# Varying a nanobody against an AIG2-like protein

Our target is a gamma-glutamylcyclotransferase AIG2-like domain-containing protein from Bacteroidota.

Target sequence: MVHLFSYGTLQKEQVQLETFGRLLEGEKDILTGYTMKMVEITDPEVLRKSNQKYHPILELSGDSSDEVEGMLFEVTEEEILRADEYEVDDYKRIETVFKSGKKGFIYVAK

Starting nanobody, numbered sequentially along the chain: QVQLVETGGGLVQPGGSLRLSCTASGFTFSSYNMHWVRQAPGKGLEWLSSITKRSGFTSYADSVKGRFTISRDNAKNTLYLQMNSLQPDDTAVYFCARFSGRLNYGYYDYWGQGTQVTVSS

Predicted starting complex, target first:
């Protein structure tokens, strides 16, 4: 079992089912050294279809006082590969240590 | 122009089978995760199944697990749903949907027009 951090829609049970085929177990945790920024969606088709103007991204700040709240889920190594295939190709998986001291993965822009 | 066109619906008796197809055009089909969703008369949308862009992984709602099988042929730009052991409560309009975005922010950005499946004796 490994850990996967979510600061967004993966926290919704329906998204977990659609992505992993099961509900995930996890606990609240905090990612330090990052800020969460809401970025405006500029693609007219995405704006029209999604009905959303902004999406969250993580930015490395280098300041340990910066925190992003989220959920740290327990997943299998096979499930991490499933997540890798679901994620957009512009993002990569990295490992980090959360405020709890647990190690786990996040997806960040390449 | 992105298009998704579902076919293969129809009238079937309880216990019967149908195979739905969804033909995609206007985008690189093999770059997108795909889903099947249905809407029964007077009800909301119900997610049924998903398949990853390279067919590595599939998932199913409990209501269809063991009866329905999602597949795709990326060379033919086609998504499939094999439906077995159909029952009257499977009666619905069935849609294919393209999943777009990231794990922490994603959505269905294009839908087909749907195909009607009616299960009746």
């Amino acid at each position: 079992m490994v850990h996967l951090f979510s600061y967004g829609t993966l926290q919704k049970e329906q998204v977990q089912l659609e992505t992993f085929g099961r509900l995930l177990e996890g606990e609240k945790d905090i990612l330090t050294g990052y800020t969460m920024k809401m970025v405006e969606i500029t693609d007219p088709e995405v704006l029209r279809k999604s009905n959303q103007k902004y999406h969250p991204i993580l930015e490395l700040s280098g300041d340990s006082s910066d925190e992003v709240e989220g959920m740290l889920f327990e997943v299998t190594e096979e499930e991490i590969l499933r997540a890798d295939e679901y994620e957009v190709d512009d993002y990569k998986r990295i490992e980090t240590v959360f405020k709890s001291g647990k190690k786990g993965f996040i997806y960040v822009a390449k | 122009q992105v298009q998704l066109v579902e076919t293969g619906g129809g009238l079937v008796q309880p216990g019967g089978s149908l195979r739905l197809s969804c033909t995609a055009s206007g985008f690189t089909f093999s770059s997108y995760n795909m889903h099947w969703v249905r809407q029964a008369p007077g009800k909301g949308l119900e997610w049924l199944s998903s398949i990853t862009k390279r067919s590595g992984f599939t998932s199913y709602a409990d209501s269809v697990k063991g009866r329905f099988t999602i597949s795709r042929d990326n060379a033919k730009n086609t998504l499939y749903l094999q439906m077995n052991s159909l029952q009257p409560d499977d009666t619905a309009v069935y849609f294919c949907a393209r999943f777009s975005g990231r794990l922490n922010y994603g959505y269905y950005d294009y839908w087909g027009q749907g195909t009607q499946v009616t299960v009746s004796s």

Every structure and outcome here comes from prediction rather than from measurement.

## 1. N104→Y

We take the starting nanobody as our template and try N104→Y in CDR3. The asparagine hydrogen-bonds to the target's S6 and to the backbone of its Y7, G8 and T9.

For this variant, predicted binding to the target deteriorates. No reliable pose emerges, but a bulky ring plausibly cannot reproduce those close polar contacts.

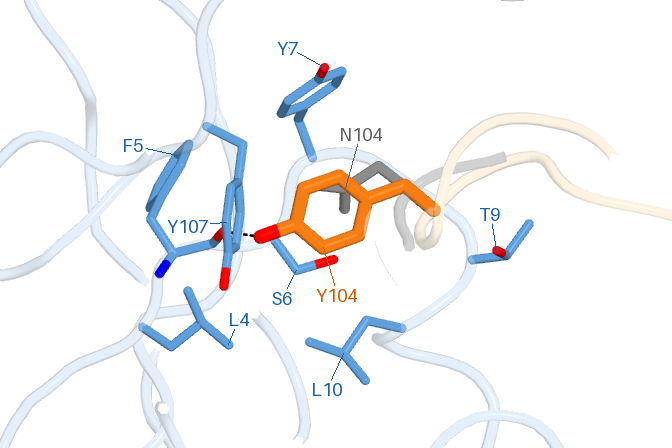
N104→Y near target S6, Y7 and T9, with the old side chain gray, the new one orange and target residues blue. Throughout, dashed lines are the polar contacts of just the one model drawn; the discussion ignores those that don't recur across predictions.

## 2. K53→H

Now to CDR2, with K53→H. The lysine forms a salt bridge with target D89 and hydrogen-bonds to the target backbone at E85 and E87.

The variant is predicted to be a far weaker binder than the template. Its placement is uncertain. Histidine, shorter and mostly neutral, probably lacks the reach and charge for this acidic patch.

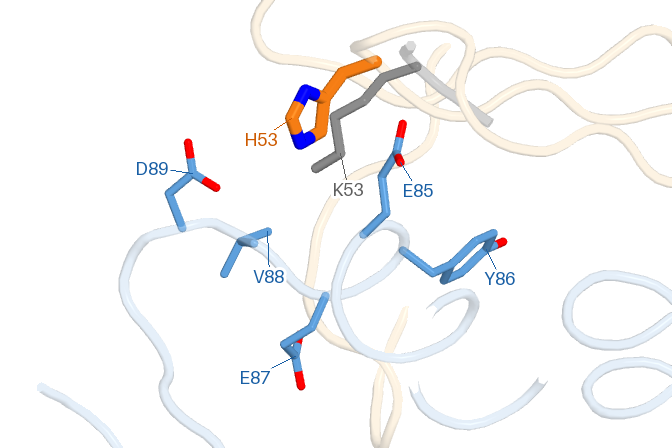
K53→H beside target E85, E87 and D89.

## 3. N104→K

With N104→K, a long, positive side chain replaces the amide that bonds to the target's S6 to T9 stretch.

So, the variant versus the template: we expect the variant to bind far more weakly. There is no dependable structure to inspect. If backbone NH groups line this pocket, they would make poor partners for lysine, itself a hydrogen-bond donor.

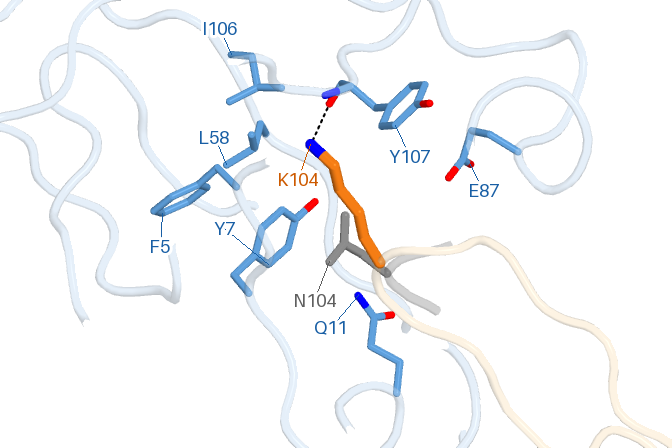
N104→K among target F5, Y7, E87 and Y107.

## 4. G56→D

G56→D puts an acid in CDR2, where the glycine only grazes target E85.

For this variant, computed binding deteriorates sharply. The model settles on no clear pose. Repulsion from target E85 is one possible cause; another is that the loop needs glycine's backbone freedom.

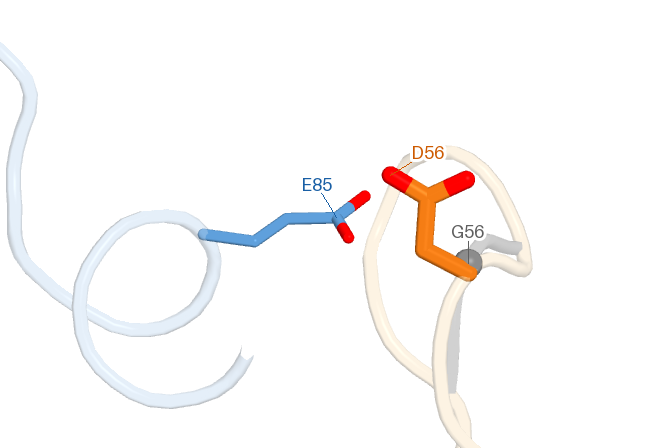
G56→D near target E85, with the variant laid onto the template's pose.

## 5. L103→V

Consider L103→V in CDR3. The leucine nestles among target T19, A83, Y86, E87 and Y107, while its backbone hydrogen-bonds to target T9 and E87.

This variant is modelled as a weaker binder than the template. We cannot place it confidently, but valine is one carbon shorter and may leave this largely hydrophobic pocket underfilled.

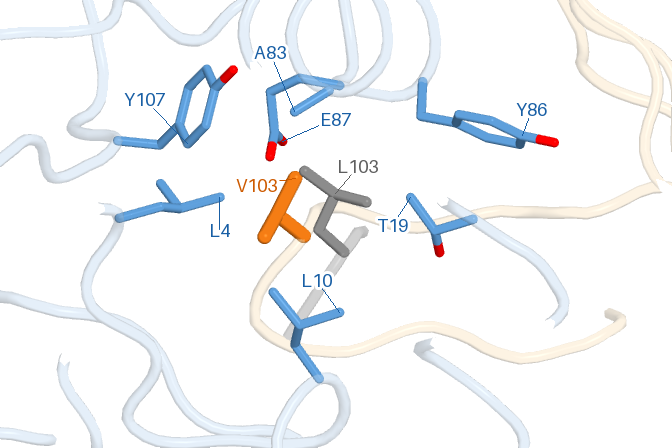
L103→V among target T19, A83, Y86 and Y107.

## 6. N104→G

N104→G removes the side chain that reaches target S6 and the backbone of target Y7 and G8.

Set against the template, the variant binds more weakly in the prediction. Its contacts are unresolved. Since glycine cannot crowd anything, I infer that the side chain's hydrogen bonds matter, though a floppier loop could also contribute.

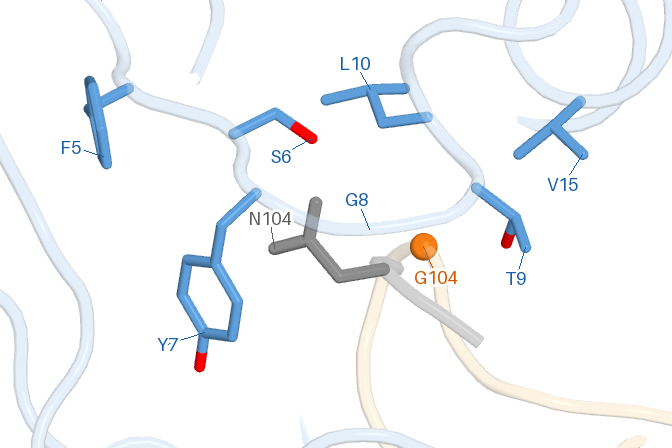
N104→G beside target S6, Y7, G8 and T9.

## 7. L103→Y

L103→Y brings an aromatic ring to the spot where leucine rests against target T19, A83, Y86, E87 and Y107.

For this variant, predicted binding falls steeply, and no trustworthy pose results. Tyrosine is probably too large. Taken with valine, that suggests a pocket closely matched to leucine's size and shape.

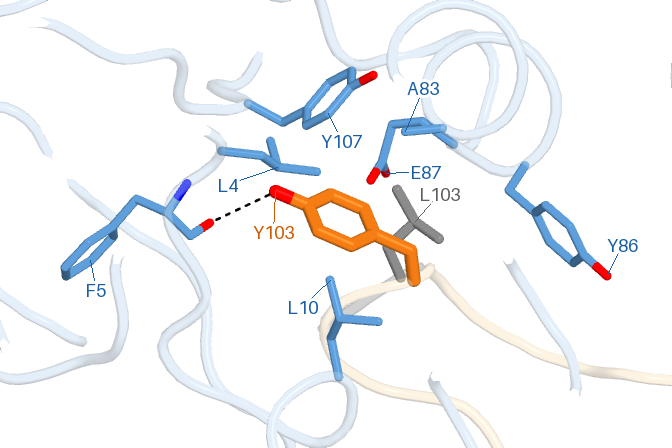
L103→Y among target L10, A83, Y86 and Y107.

## 8. R54→N

R54→N removes a positive charge from CDR2. The arginine engages target E85 only through its own backbone.

The variant is predicted to be about the same as the template in binding, so the template stands. Asparagine keeps the backbone hydrogen bond, which suggests that arginine's side chain adds little.

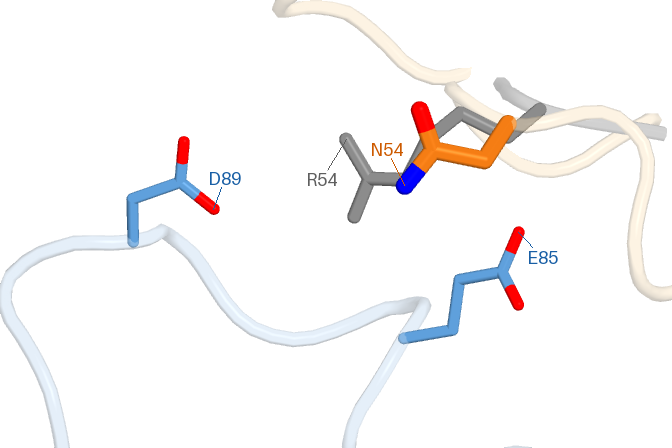
R54→N near target E85 and D89.

## 9. R54→K

At the same position, R54→K keeps the charge on a slimmer side chain. Again, the existing contact is a backbone hydrogen bond to target E85.

So, the variant versus the template: the variant is predicted to bind tighter, and it becomes our template. Lysine keeps that bond and also lies against target E85. Binder Y107 and D109 gain contacts with target K49, while binder K53, N104 and Y105 each give up a contact. Better packing may explain the gain, as the charge is unchanged.

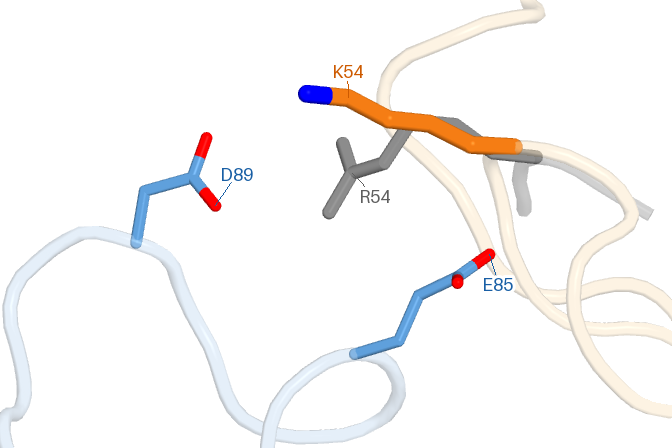
R54→K near target E85 and D89.

## 10. S55→E

Next door, we try S55→E. The serine's backbone hydrogen-bonds to target E85.

For this variant, modelled binding persists essentially unchanged, and we keep serine. The glutamate hardly meets target E85, while binder K53 regains a hydrogen bond to that residue's backbone. Perhaps the two effects cancel.

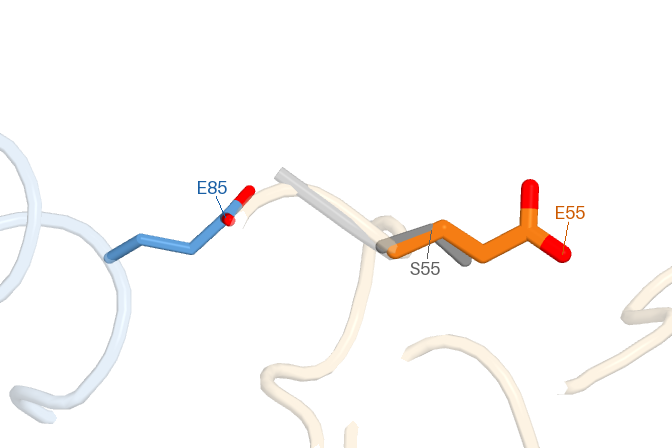
S55→E beside target E85.

## 11. T52→H

T52→H alters a CDR2 threonine that hydrogen-bonds to target E85 and sits snugly against both it and target Y86.

This variant is expected to be a much weaker binder than the template. With no credible pose, I can only suggest that the ring overfills a space suited to a small hydroxyl-bearing residue.

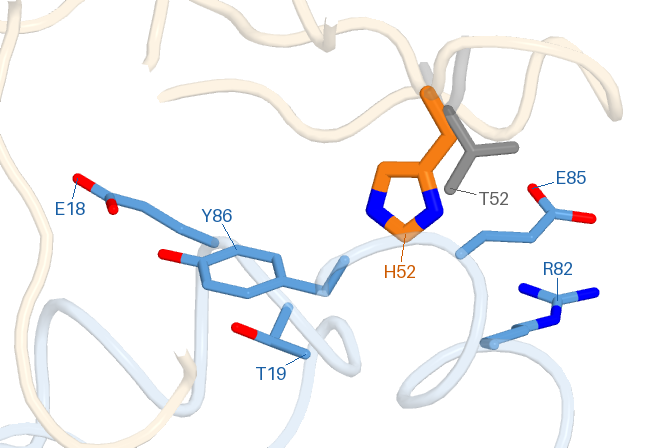
T52→H among target R82, E85 and Y86.

## 12. T58→E

T58→E introduces an acid where the binder's backbone hydrogen-bonds to target R82.

Comparing variant and template, we predict that they bind about the same, so threonine stays. The backbone bond survives, and no salt bridge appears. Apparently, having an opposite charge nearby is not enough to make a pair.

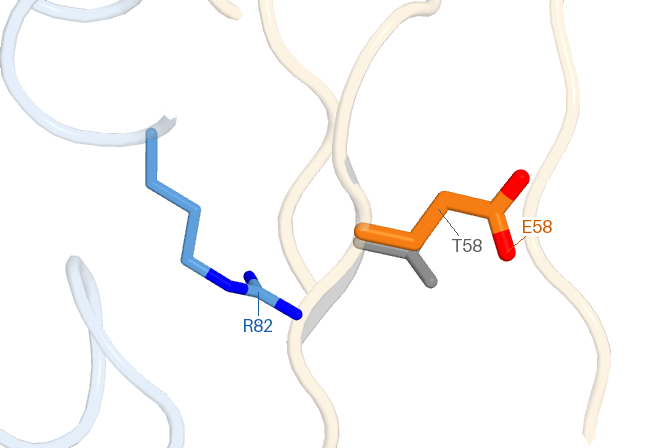
T58→E beside target R82.

## 13. H35→A

Over in CDR1, H35→A trims a histidine that leans on target E18 and hydrogen-bonds to target Y86.

For this variant, computed binding deteriorates. Alanine makes no lasting contact with the target, and hydrogen bonds from binder S50, S59 and R102 shift or vanish. The histidine probably helps seat the nanobody by bridging two target helices.

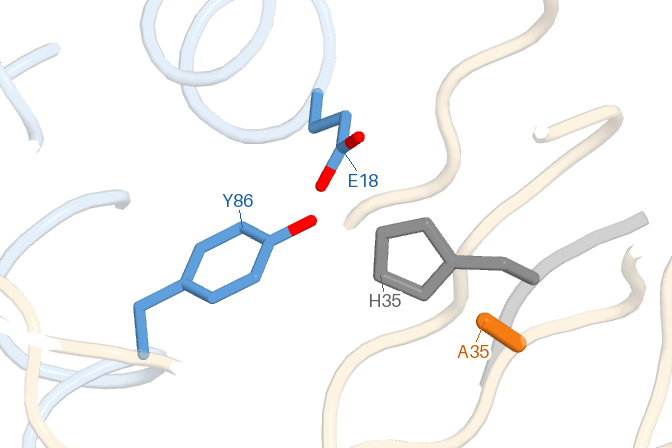
H35→A near target E18 and Y86.

## 14. N104→E

Back in CDR3, N104→E swaps the amide for a longer, negative side chain. The asparagine still bonds to target S6 and the target backbone from Y7 to T9.

The variant is predicted to be a stronger binder than the template, and we carry it forward. Glutamate keeps those bonds and adds others to the backbone of target T9 and L10. Nearby, binder R102 trades several contacts for a salt bridge with target E87. The likely reason for the gain is that this target segment offers a cradle of hydrogen-bond donors, well suited to a carboxylate. That would also explain lysine's poor showing here.

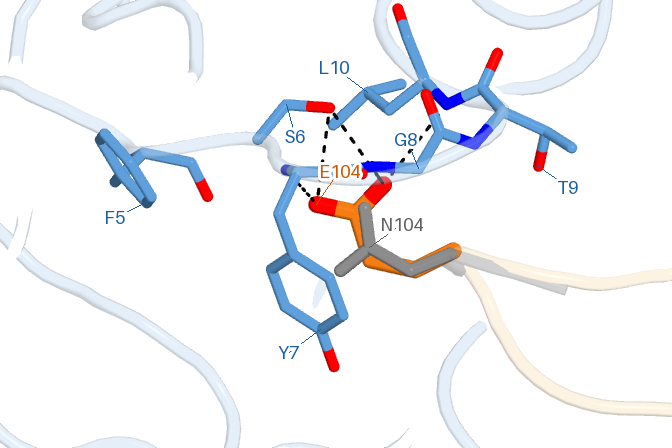
N104→E against target S6, Y7, G8, T9 and L10.

## 15. E104→I

E104→I puts a branched hydrocarbon in place of the glutamate, which bonds to target S6 and the target backbone from Y7 to L10.

So, this variant versus the template: its predicted binding is far weaker. The pose is unreliable, but isoleucine's side chain accepts no hydrogen bonds and presumably leaves the target's donors unsatisfied.

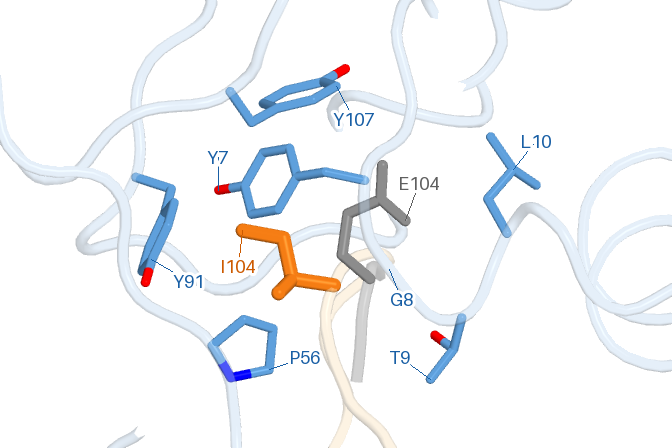
E104→I near target Y7, G8, T9 and L10.

## 16. R102→G

R102→G removes a CDR3 side chain that hydrogen-bonds to target Y7, touches target Y91 and forms a salt bridge with target E87.

For this variant, predicted binding improves, making it the new template. Glycine merely brushes target Y86, E87 and V88, so its own contacts don't explain the result. Elsewhere, amid a few losses, binder L103 gains a backbone-to-backbone bond with target L10, binder K53 pairs with target D89, and binder Y107 meets target Q52. Less bulk or more flexibility may let the loop settle better.

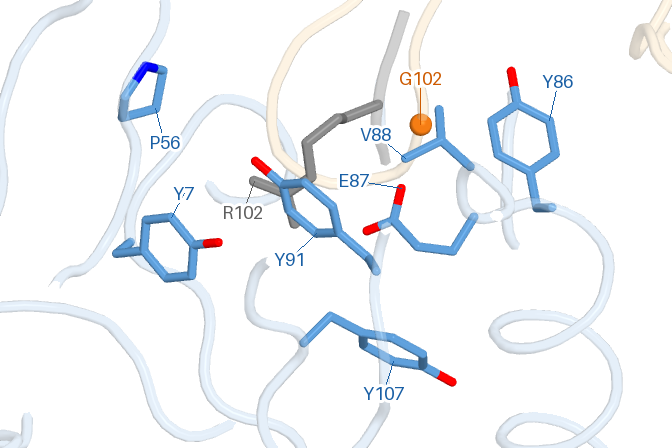
R102→G among target Y7, E87, V88 and Y91.

## 17. F57→D

F57→D exchanges a CDR2 ring for a small acid. The phenylalanine lies across target L81, R82 and E85.

This variant is computed to be a far weaker binder than the template. Aspartate does form a salt bridge and a backbone hydrogen bond with target R82, but binder N33 and T52 lose contacts with target Y86 as the interface shifts. A charge pair probably cannot replace the ring's broad cover of this helix.

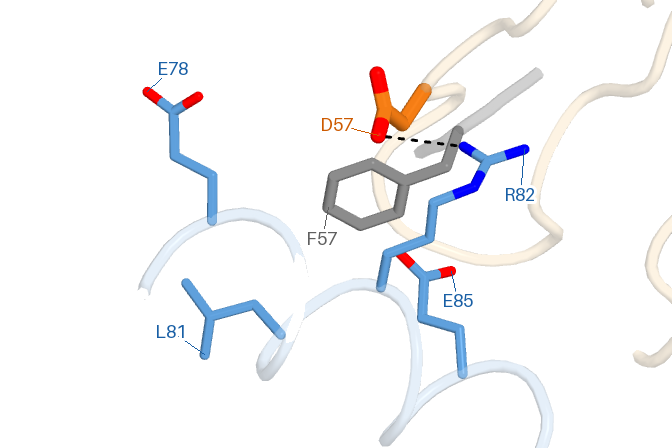
F57→D beside target L81, R82 and E85.

## 18. E104→T

E104→T places a short polar residue where glutamate hydrogen-bonds to target S6 and the backbone of target Y7 and G8.

Against the template, the variant is expected to bind more weakly, so glutamate stays. Threonine keeps the backbone bonds to target T9, touches target Y7 and Y91, and bonds to target E87. However, the hydrogen bonds to target S6, Y7 and G8 are gone, suggesting that polarity needs the reach to go with it.

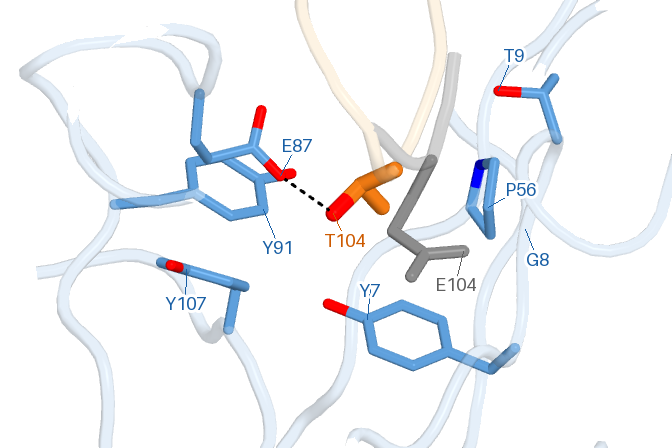
E104→T among target Y7, T9, E87 and Y91.

## The best design and what this target wants

Our best design carries R54→K + R102→G + N104→E. It is predicted to bind far better than the start, with moderate confidence in the modelled interface.

Final sequence: QVQLVETGGGLVQPGGSLRLSCTASGFTFSSYNMHWVRQAPGKGLEWLSSITKKSGFTSYADSVKGRFTISRDNAKNTLYLQMNSLQPDDTAVYFCARFSGGLEYGYYDYWGQGTQVTVSS

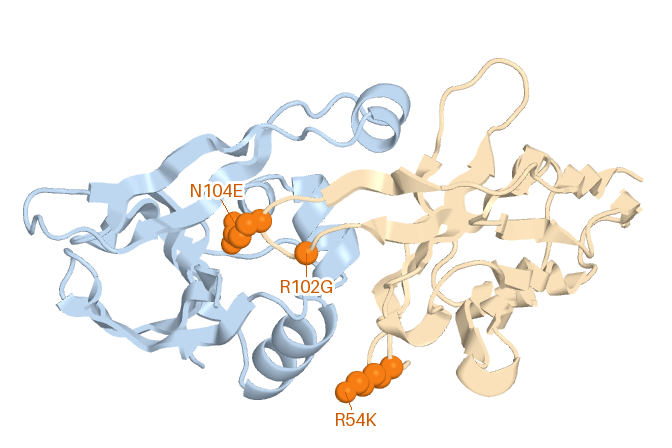
The whole final complex, with the target pale blue, the binder pale orange and the side chains that differ from the start as orange spheres.

What should you take away? In the binder's CDR3, the predictions favor a hydrogen-bond acceptor at 104 that reaches the target's S6 to T9 segment, with glutamate the best of those tried. Beside it, they favor leucine at 103 to fill the pocket around target T19 and A83. With that glutamate in place, they prefer glycine to arginine at 102, despite arginine's richer contacts.

Along the target's L81 to D89 stretch, they favor a binder with a small hydroxyl side chain at 52, lysines at 53 and 54, glycine at 56 and an aromatic ring at 57, supported by histidine at 35. Binder positions 55 and 58 make contact through their backbones and accept glutamate without predicted benefit.

The predictions argue against a positive, hydrophobic, bulky or undersized residue at binder position 104, and against resizing 103. They also disfavor histidine at 52 or 53, aspartate at 56 or 57, and trimming 35 to alanine.